Interviewer: How does a small protein grip a surface where greasy helix faces and an exposed strand lie among charges of both signs? That is the problem posed by this helix-turn-helix DNA binding domain protein from Bclasvirinae.

The target sequence is: MTITAADEPQVRSAPVQPTERCYGLGELIYAHRTYMGISQRAMAARLEFDRRDYQRIENGRNMCPVGFLTKVTELVDLFDATADALVDQARKAGGVTILIDTDPRWEWERNVAGRAAMFALTAEDQPRITLTSKQNPVDIRSPR

The starting minibinder is: MSEEERKEKIAEELREALKKKYKVTELKPSVFEVEKKSGEKLLIVWAKGYMAVLKKIGDIWKIVEPFGPGGIRKDLSNVSVEELVEELSK

In silico complex, binder last:
Amino acid sequence: MTITAADEPQVRSAPVQPTERCYGLGELIYAHRTYMGISQRAMAARLEFDRRDYQRIENGRNMCPVGFLTKVTELVDLFDATADALVDQARKAGGVTILIDTDPRWEWERNVAGRAAMFALTAEDQPRITLTSKQNPVDIRSPR
Amino acid sequence: MSEEERKEKIAEELREALKKKYKVTELKPSVFEVEKKSGEKLLIVWAKGYMAVLKKIGDIWKIVEPFGPGGIRKDLSNVSVEELVEELSK
């Protein structure tokens, strides 16, 4: 019995928790960041990692350090868990309104709220989630 | 102790410490609600080494940073439970 590479389903992506430094994880890390919809700068900051070193890991120029992919997956797990918690609140309360801030410092929080609204839209019961970026334009406008 | 076991222990310790001061309702193993004496509600979402805090202000929910404005979500493996309780009590 001989198998060929084309006869089996694709092997799952690289292990979530590699035991040593390795290449080949840049595209997976890119996928996690873009899933959350945040910039490389925001991703590096949340991982408490140098921005240039992060970019080199994501682009495949540098090896991914031991434990790095774990931190990336944990940040995505928190992203999803927080969105789920908001959906659960919407079910419980008959709807929720979530305040978002459009300042780039809050990319992760803004996108968690957006993901909650998307999850609610696709749920069978479609609990209501309303997003507001309430800023008083008269009171908060930056000078030009 | 493994990093994962330590992170789970921190979450358990935080929950127990908050119960001493506030009404805490465990919604899921990784999600619990804290009702402060003022009536203000928090949801704390835990994913091993990371925590998110949602604050209900009136009828509006906001995701807040427990350790300061504009802050970046910290890796909680280096933060004491006492620091977490103090920040969440503000």

Designer: None of these binders has been made or assayed; structures and outcomes alike are predictions. The binder lays its sheet across target L78, T82 and L86, and its W61 pairs backbone to backbone with target T97 and L99. Its loops approach target R46, W106 and E109.

Interviewer: What does A52E do, in the binder's fourth strand?

Designer: It ranks worse. Alanine rests against target L78 and T82. Glutamate keeps those contacts and forms a salt bridge with target R46, but also approaches target E109. Repulsion, plus the cost of burying a charge, may outweigh the bridge.

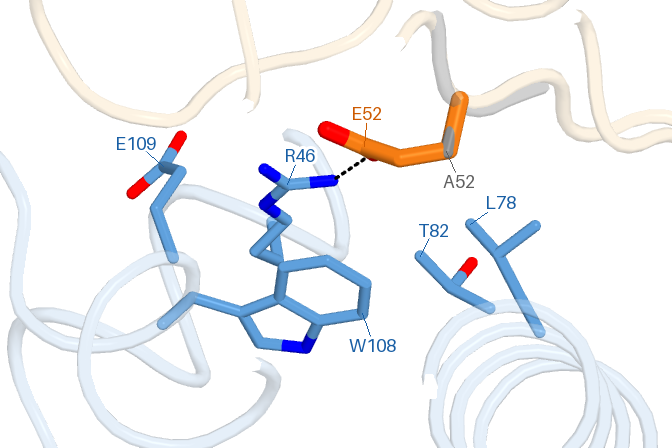
A52E beside target R46, L78, T82 and E109, with the old side chain gray, the new one orange and target residues blue. Dashes in these pictures mark polar contacts in a single prediction; the text follows the consensus of the predictions, so the two can differ.

Interviewer: And M51F/K74N, in that strand and a loop?

Designer: This variant ranks better and becomes the parent sequence. Either residue at 51 only grazes target L78. The lysine at 74 skims target E48, while asparagine also brushes target R46 and L75. Binder N78 gains a hydrogen bond to target E48, and binder A52 loses target T82. The loop may sit more comfortably, but neither change can take the credit alone.

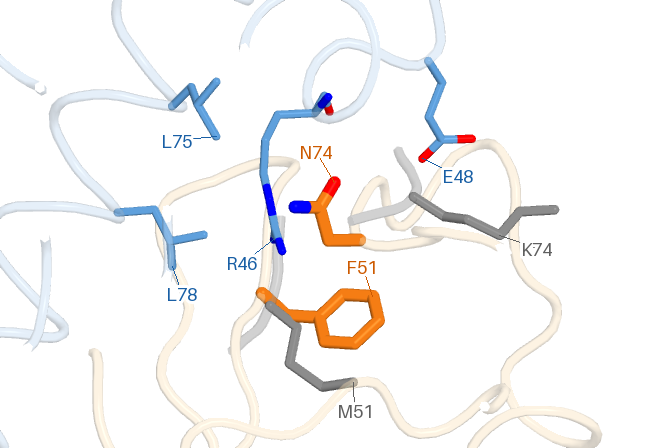
M51F/K74N with target R46, E48, L75 and L78.

Interviewer: How about E65F, in the loop after the fifth strand?

Designer: It ranks lower. Glutamate bridges to target R46 and touches W106, though it sits near the like charge of E109. Phenylalanine leans on target R46 and W108 but cannot form the bridge, which probably matters. Binder N78 also loses its hydrogen bond.

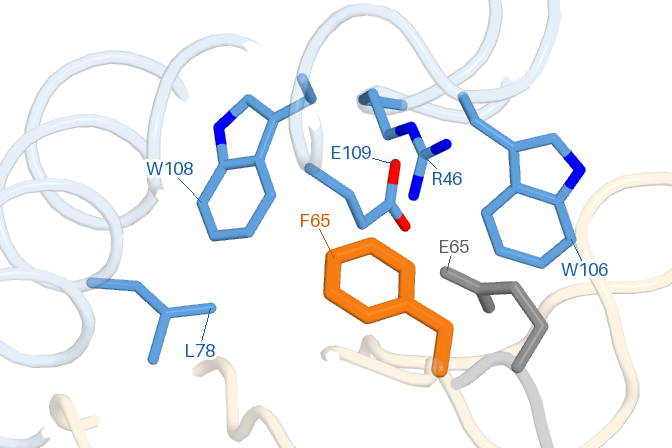
E65F with target R46, W106, W108 and E109.

Interviewer: What about E65L?

Designer: Leucine also ranks worse than glutamate. It contacts only target E109, giving up R46 and W106, although binder I63 gains target L86 and A113. I infer that this charged neighborhood needs a polar partner.

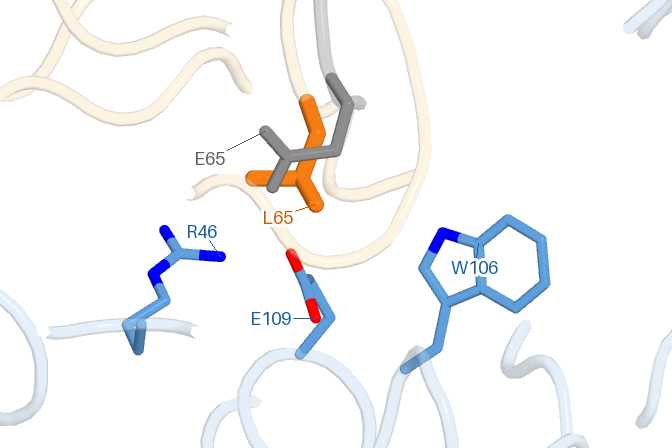
E65L with target R46, W106 and E109.

Interviewer: What comes of A47V, in the third strand?

Designer: Valine ranks higher and is carried forward. Like alanine, it lies against target D77 and L78, while binder Y50 loses target L75. No new contact explains the gain; valine may fill the space better, and its branched side chain suits a strand.

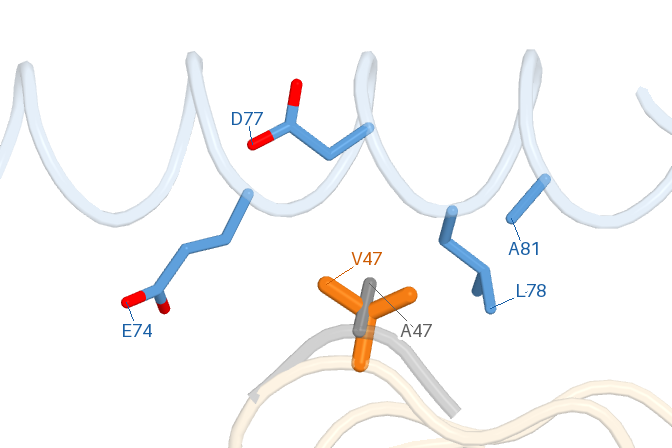
A47V with target E74, D77, L78 and A81.

Interviewer: And Y50F, in the fourth strand?

Designer: The ranking is about the same, so tyrosine stays. Both rings touch target E74, with phenylalanine trading target L78 for L75. The hydroxyl appears to contribute little.

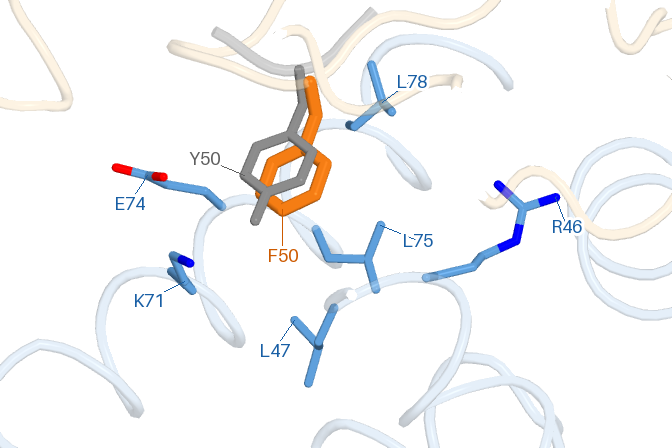
Y50F with target E74, L75 and L78.

Interviewer: How does L54F/W61H fare, in the fourth and fifth strands?

Designer: It ranks far worse. Leucine reaches target T82 and L86, phenylalanine only T82. Tryptophan covers target L86, Q89 and V96, whereas histidine retains only V96 and keeps the backbone bond to T97 while losing that to L99. Binder I63 also loses target V112. Hydrophobic packing and strand pairing erode together, a likely cause, though I cannot divide the blame between the changes.

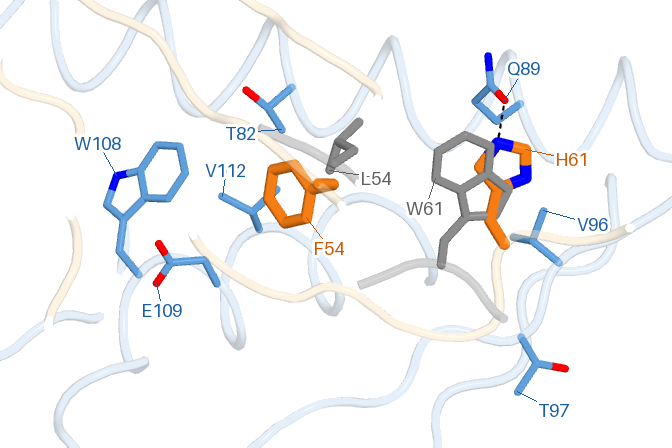
L54F/W61H with target T82, Q89, V96 and T97.

Interviewer: What about L27Y/N74Q, in the first strand and a loop?

Designer: The pair ranks lower. Leucine grazes target Q89 and K92, and tyrosine settles against K92. Glutamine keeps asparagine's faint contact with target E48 but not with R46 or L75. Binder A52 exchanges target W108 for T82. The longer amide may fit poorly, but either change could be responsible.

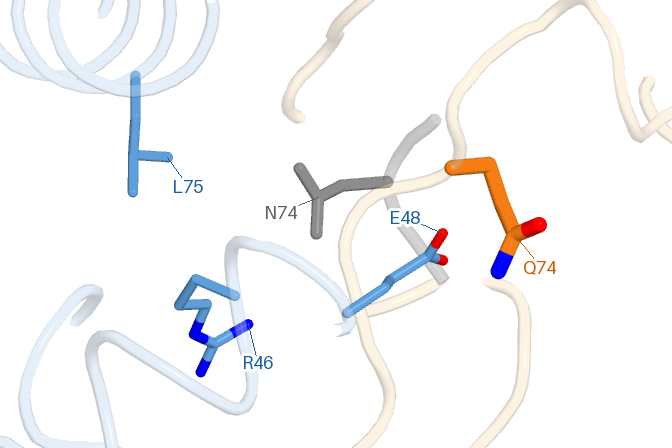
N74Q with target R46, E48 and L75.

Interviewer: And I60W/G68M, in the fifth strand and the following loop?

Designer: Together they rank worse. Tryptophan keeps isoleucine's contacts with target T97 and L99 and adds T132. Glycine lightly touches target W106, while methionine finds no lasting partner. The contacts leave the result unexplained, though replacing glycine can strain a loop.

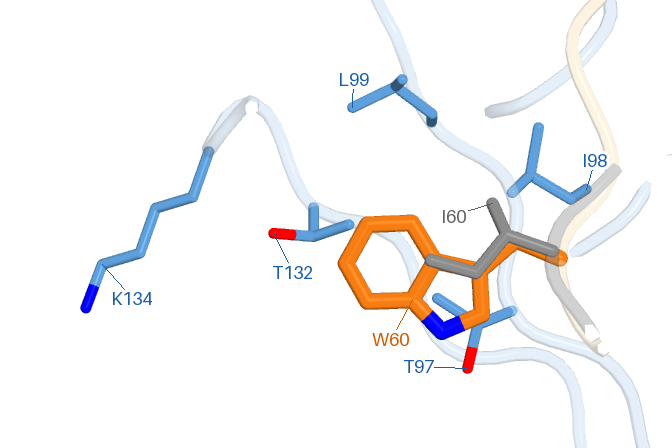
I60W with target T97, L99 and T132.

Interviewer: What happens when E65R reverses that loop's charge?

Designer: It ranks better and joins the parent sequence. Arginine forms a salt bridge with target E109, the residue whose charge matched glutamate's. It keeps target W106 and hydrogen bonds to the backbone of R105. Target R46 is now a like charge nearby, but binder N74 gains hydrogen bonds to its side chain and backbone, and binder I72 meets target A45. This wider network plausibly repays the repulsion.

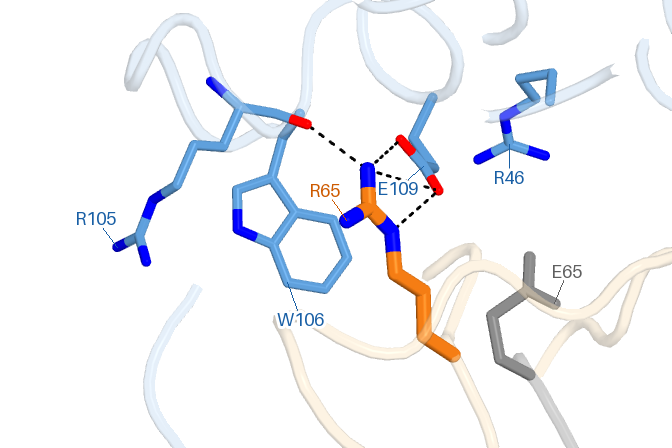
E65R with target R46, R105, W106 and E109.

Interviewer: And P69L, in the same loop?

Designer: The variant ranks lower. Proline rests on target W106, and leucine adds R105, but binder N74 loses its bond to the backbone of target R46. Proline's rigidity may help hold the loop in place.

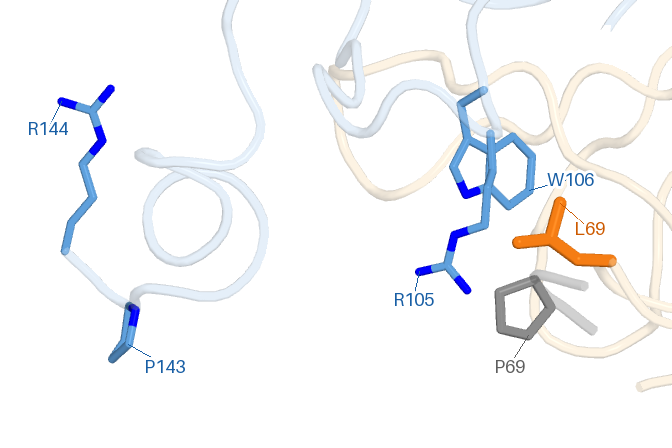
P69L with target R105 and W106.

Interviewer: What does trimming the fifth strand with I60A do?

Designer: It ranks about level, and isoleucine remains. In this parent sequence isoleucine touches target T97, while alanine touches both T97 and L99. Binder I57 also reaches target L99, and I63 trades target L86 for T82. Bulk at 60 seems dispensable.

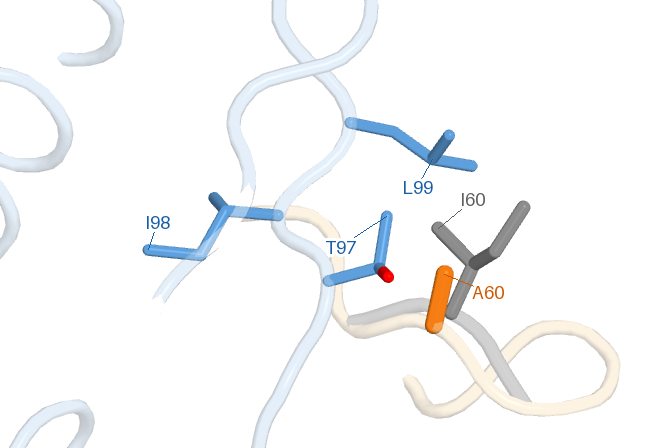
I60A with target T97, I98 and L99.

Interviewer: How does the loop take N74Y?

Designer: Tyrosine ranks worse. It lies against target R46 but makes none of asparagine's hydrogen bonds to it. Simple contact seems a poor substitute for a short, well-placed amide.

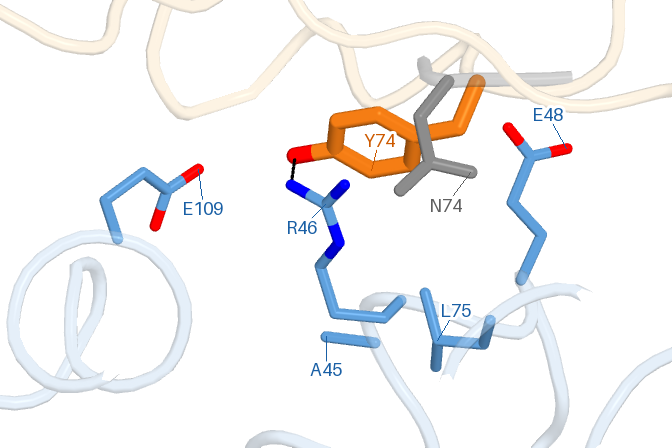
N74Y with target A45, R46 and E48.

Interviewer: And N74K, restoring the starting residue?

Designer: That ranks lower too. The hydrogen bonds to target R46 give way to a backbone bond with target E48, and binder I72 loses target A45 and R46. This isolates a preference for asparagine in the current parent sequence, probably because it secures the loop against R46.

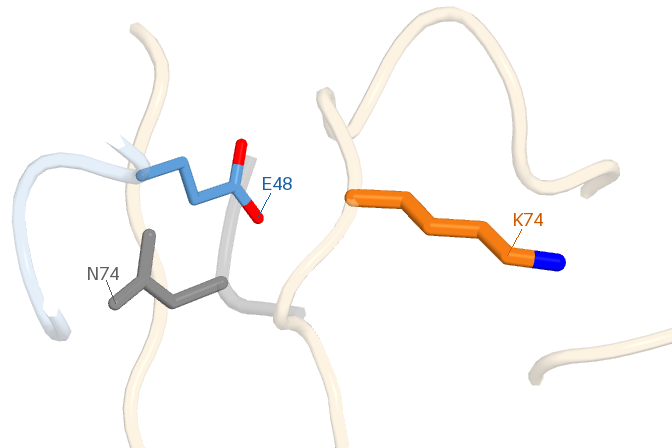
N74K with target E48, the old binder laid onto the new pose.

Interviewer: What about A52G/R65H, in the fourth strand and the loop?

Designer: That variant ranks far lower. Glycine scarcely reaches target L78, which alanine sits against. Histidine hydrogen bonds to target R46 and E109 and touches W106, but lacks arginine's salt bridge and its bond to the R105 backbone. Binder I72 loses target A45. Glycine may loosen the strand, and mostly neutral histidine may complement E109 poorly; their effects cannot be separated here.

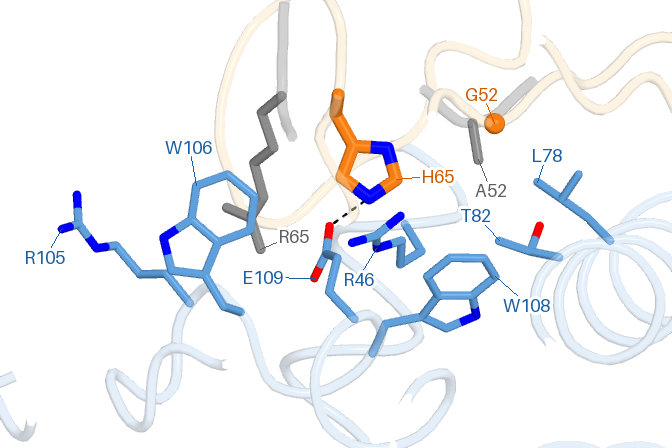
A52G/R65H with target R46, L78, R105, W106 and E109.

Interviewer: And N78Y, further along the loop that holds 74?

Designer: It ranks worse. Both side chains touch target E48, but only asparagine hydrogen bonds to it. Binder I63 also loses target L86. The missing polar contact is a plausible cause.

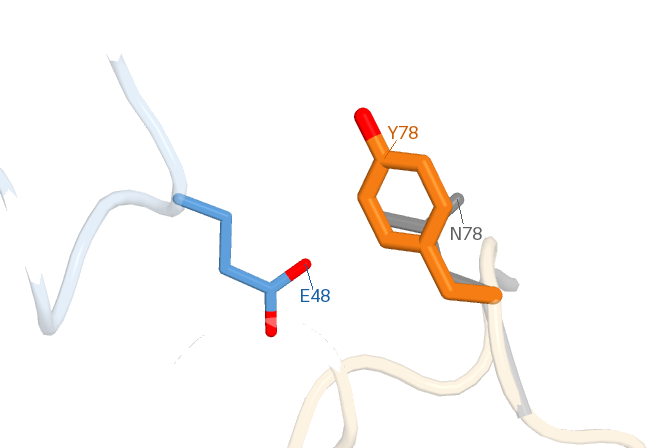
N78Y with target E48.

Interviewer: What does D75Q do in that loop?

Designer: The ranking hardly moves, so aspartate stays. Glutamine removes a like charge near target E48 and bonds to the backbone of target L47. Binder Y50 gains target L75 and a bond to the K71 backbone. These look helpful, and the contacts do not explain why no benefit follows.

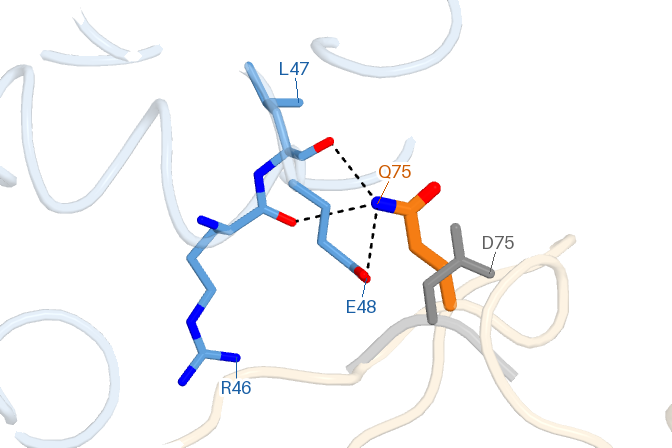
D75Q with target R46, L47 and E48.

Interviewer: Which design comes out best overall?

Designer: The one carrying A47V/M51F/E65R/K74N. It ranks far better than the start, with a confidently predicted interface.

Its sequence is: MSEEERKEKIAEELREALKKKYKVTELKPSVFEVEKKSGEKLLIVWVKGYFAVLKKIGDIWKIVRPFGPGGIRNDLSNVSVEELVEELSK

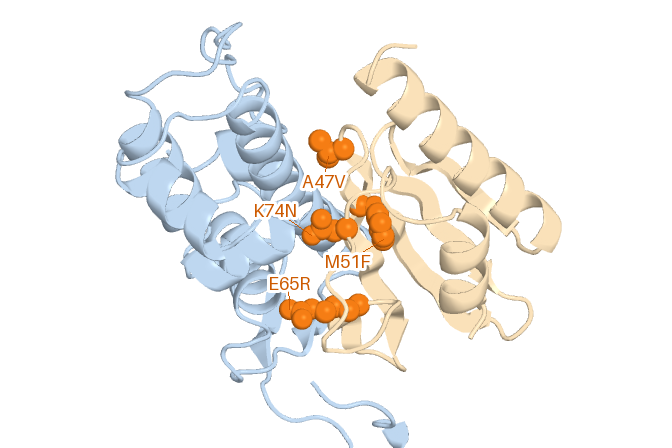
The final complex, target pale blue and binder pale orange, with side chains that differ from the start as orange spheres.

Interviewer: So what does this target want from a binder?

Designer: The predictions favor a hydrophobic sheet bordered by well-matched polar groups. Binder V45, V47 and A52 supply compact nonpolar side chains over target L78. Binder L54, W61 and I63 cover target L86, with W61 also pairing along the target's strand. In the loops, the predictions favor arginine at 65 for target E109, proline at 69 against W106, and asparagines at 74 and 78 to hydrogen bond with R46 and E48. Binder positions 50, 60 and 75 tolerate the phenylalanine, alanine and glutamine tried there, while the contribution of F51 remains unresolved.

The things to avoid are glutamate at 52, greasy side chains at 65, tyrosine in place of either asparagine, and lysine at 74. The steepest predicted losses come from paired changes that thin the sheet's packing while also disrupting strand pairing or the salt bridge to target E109.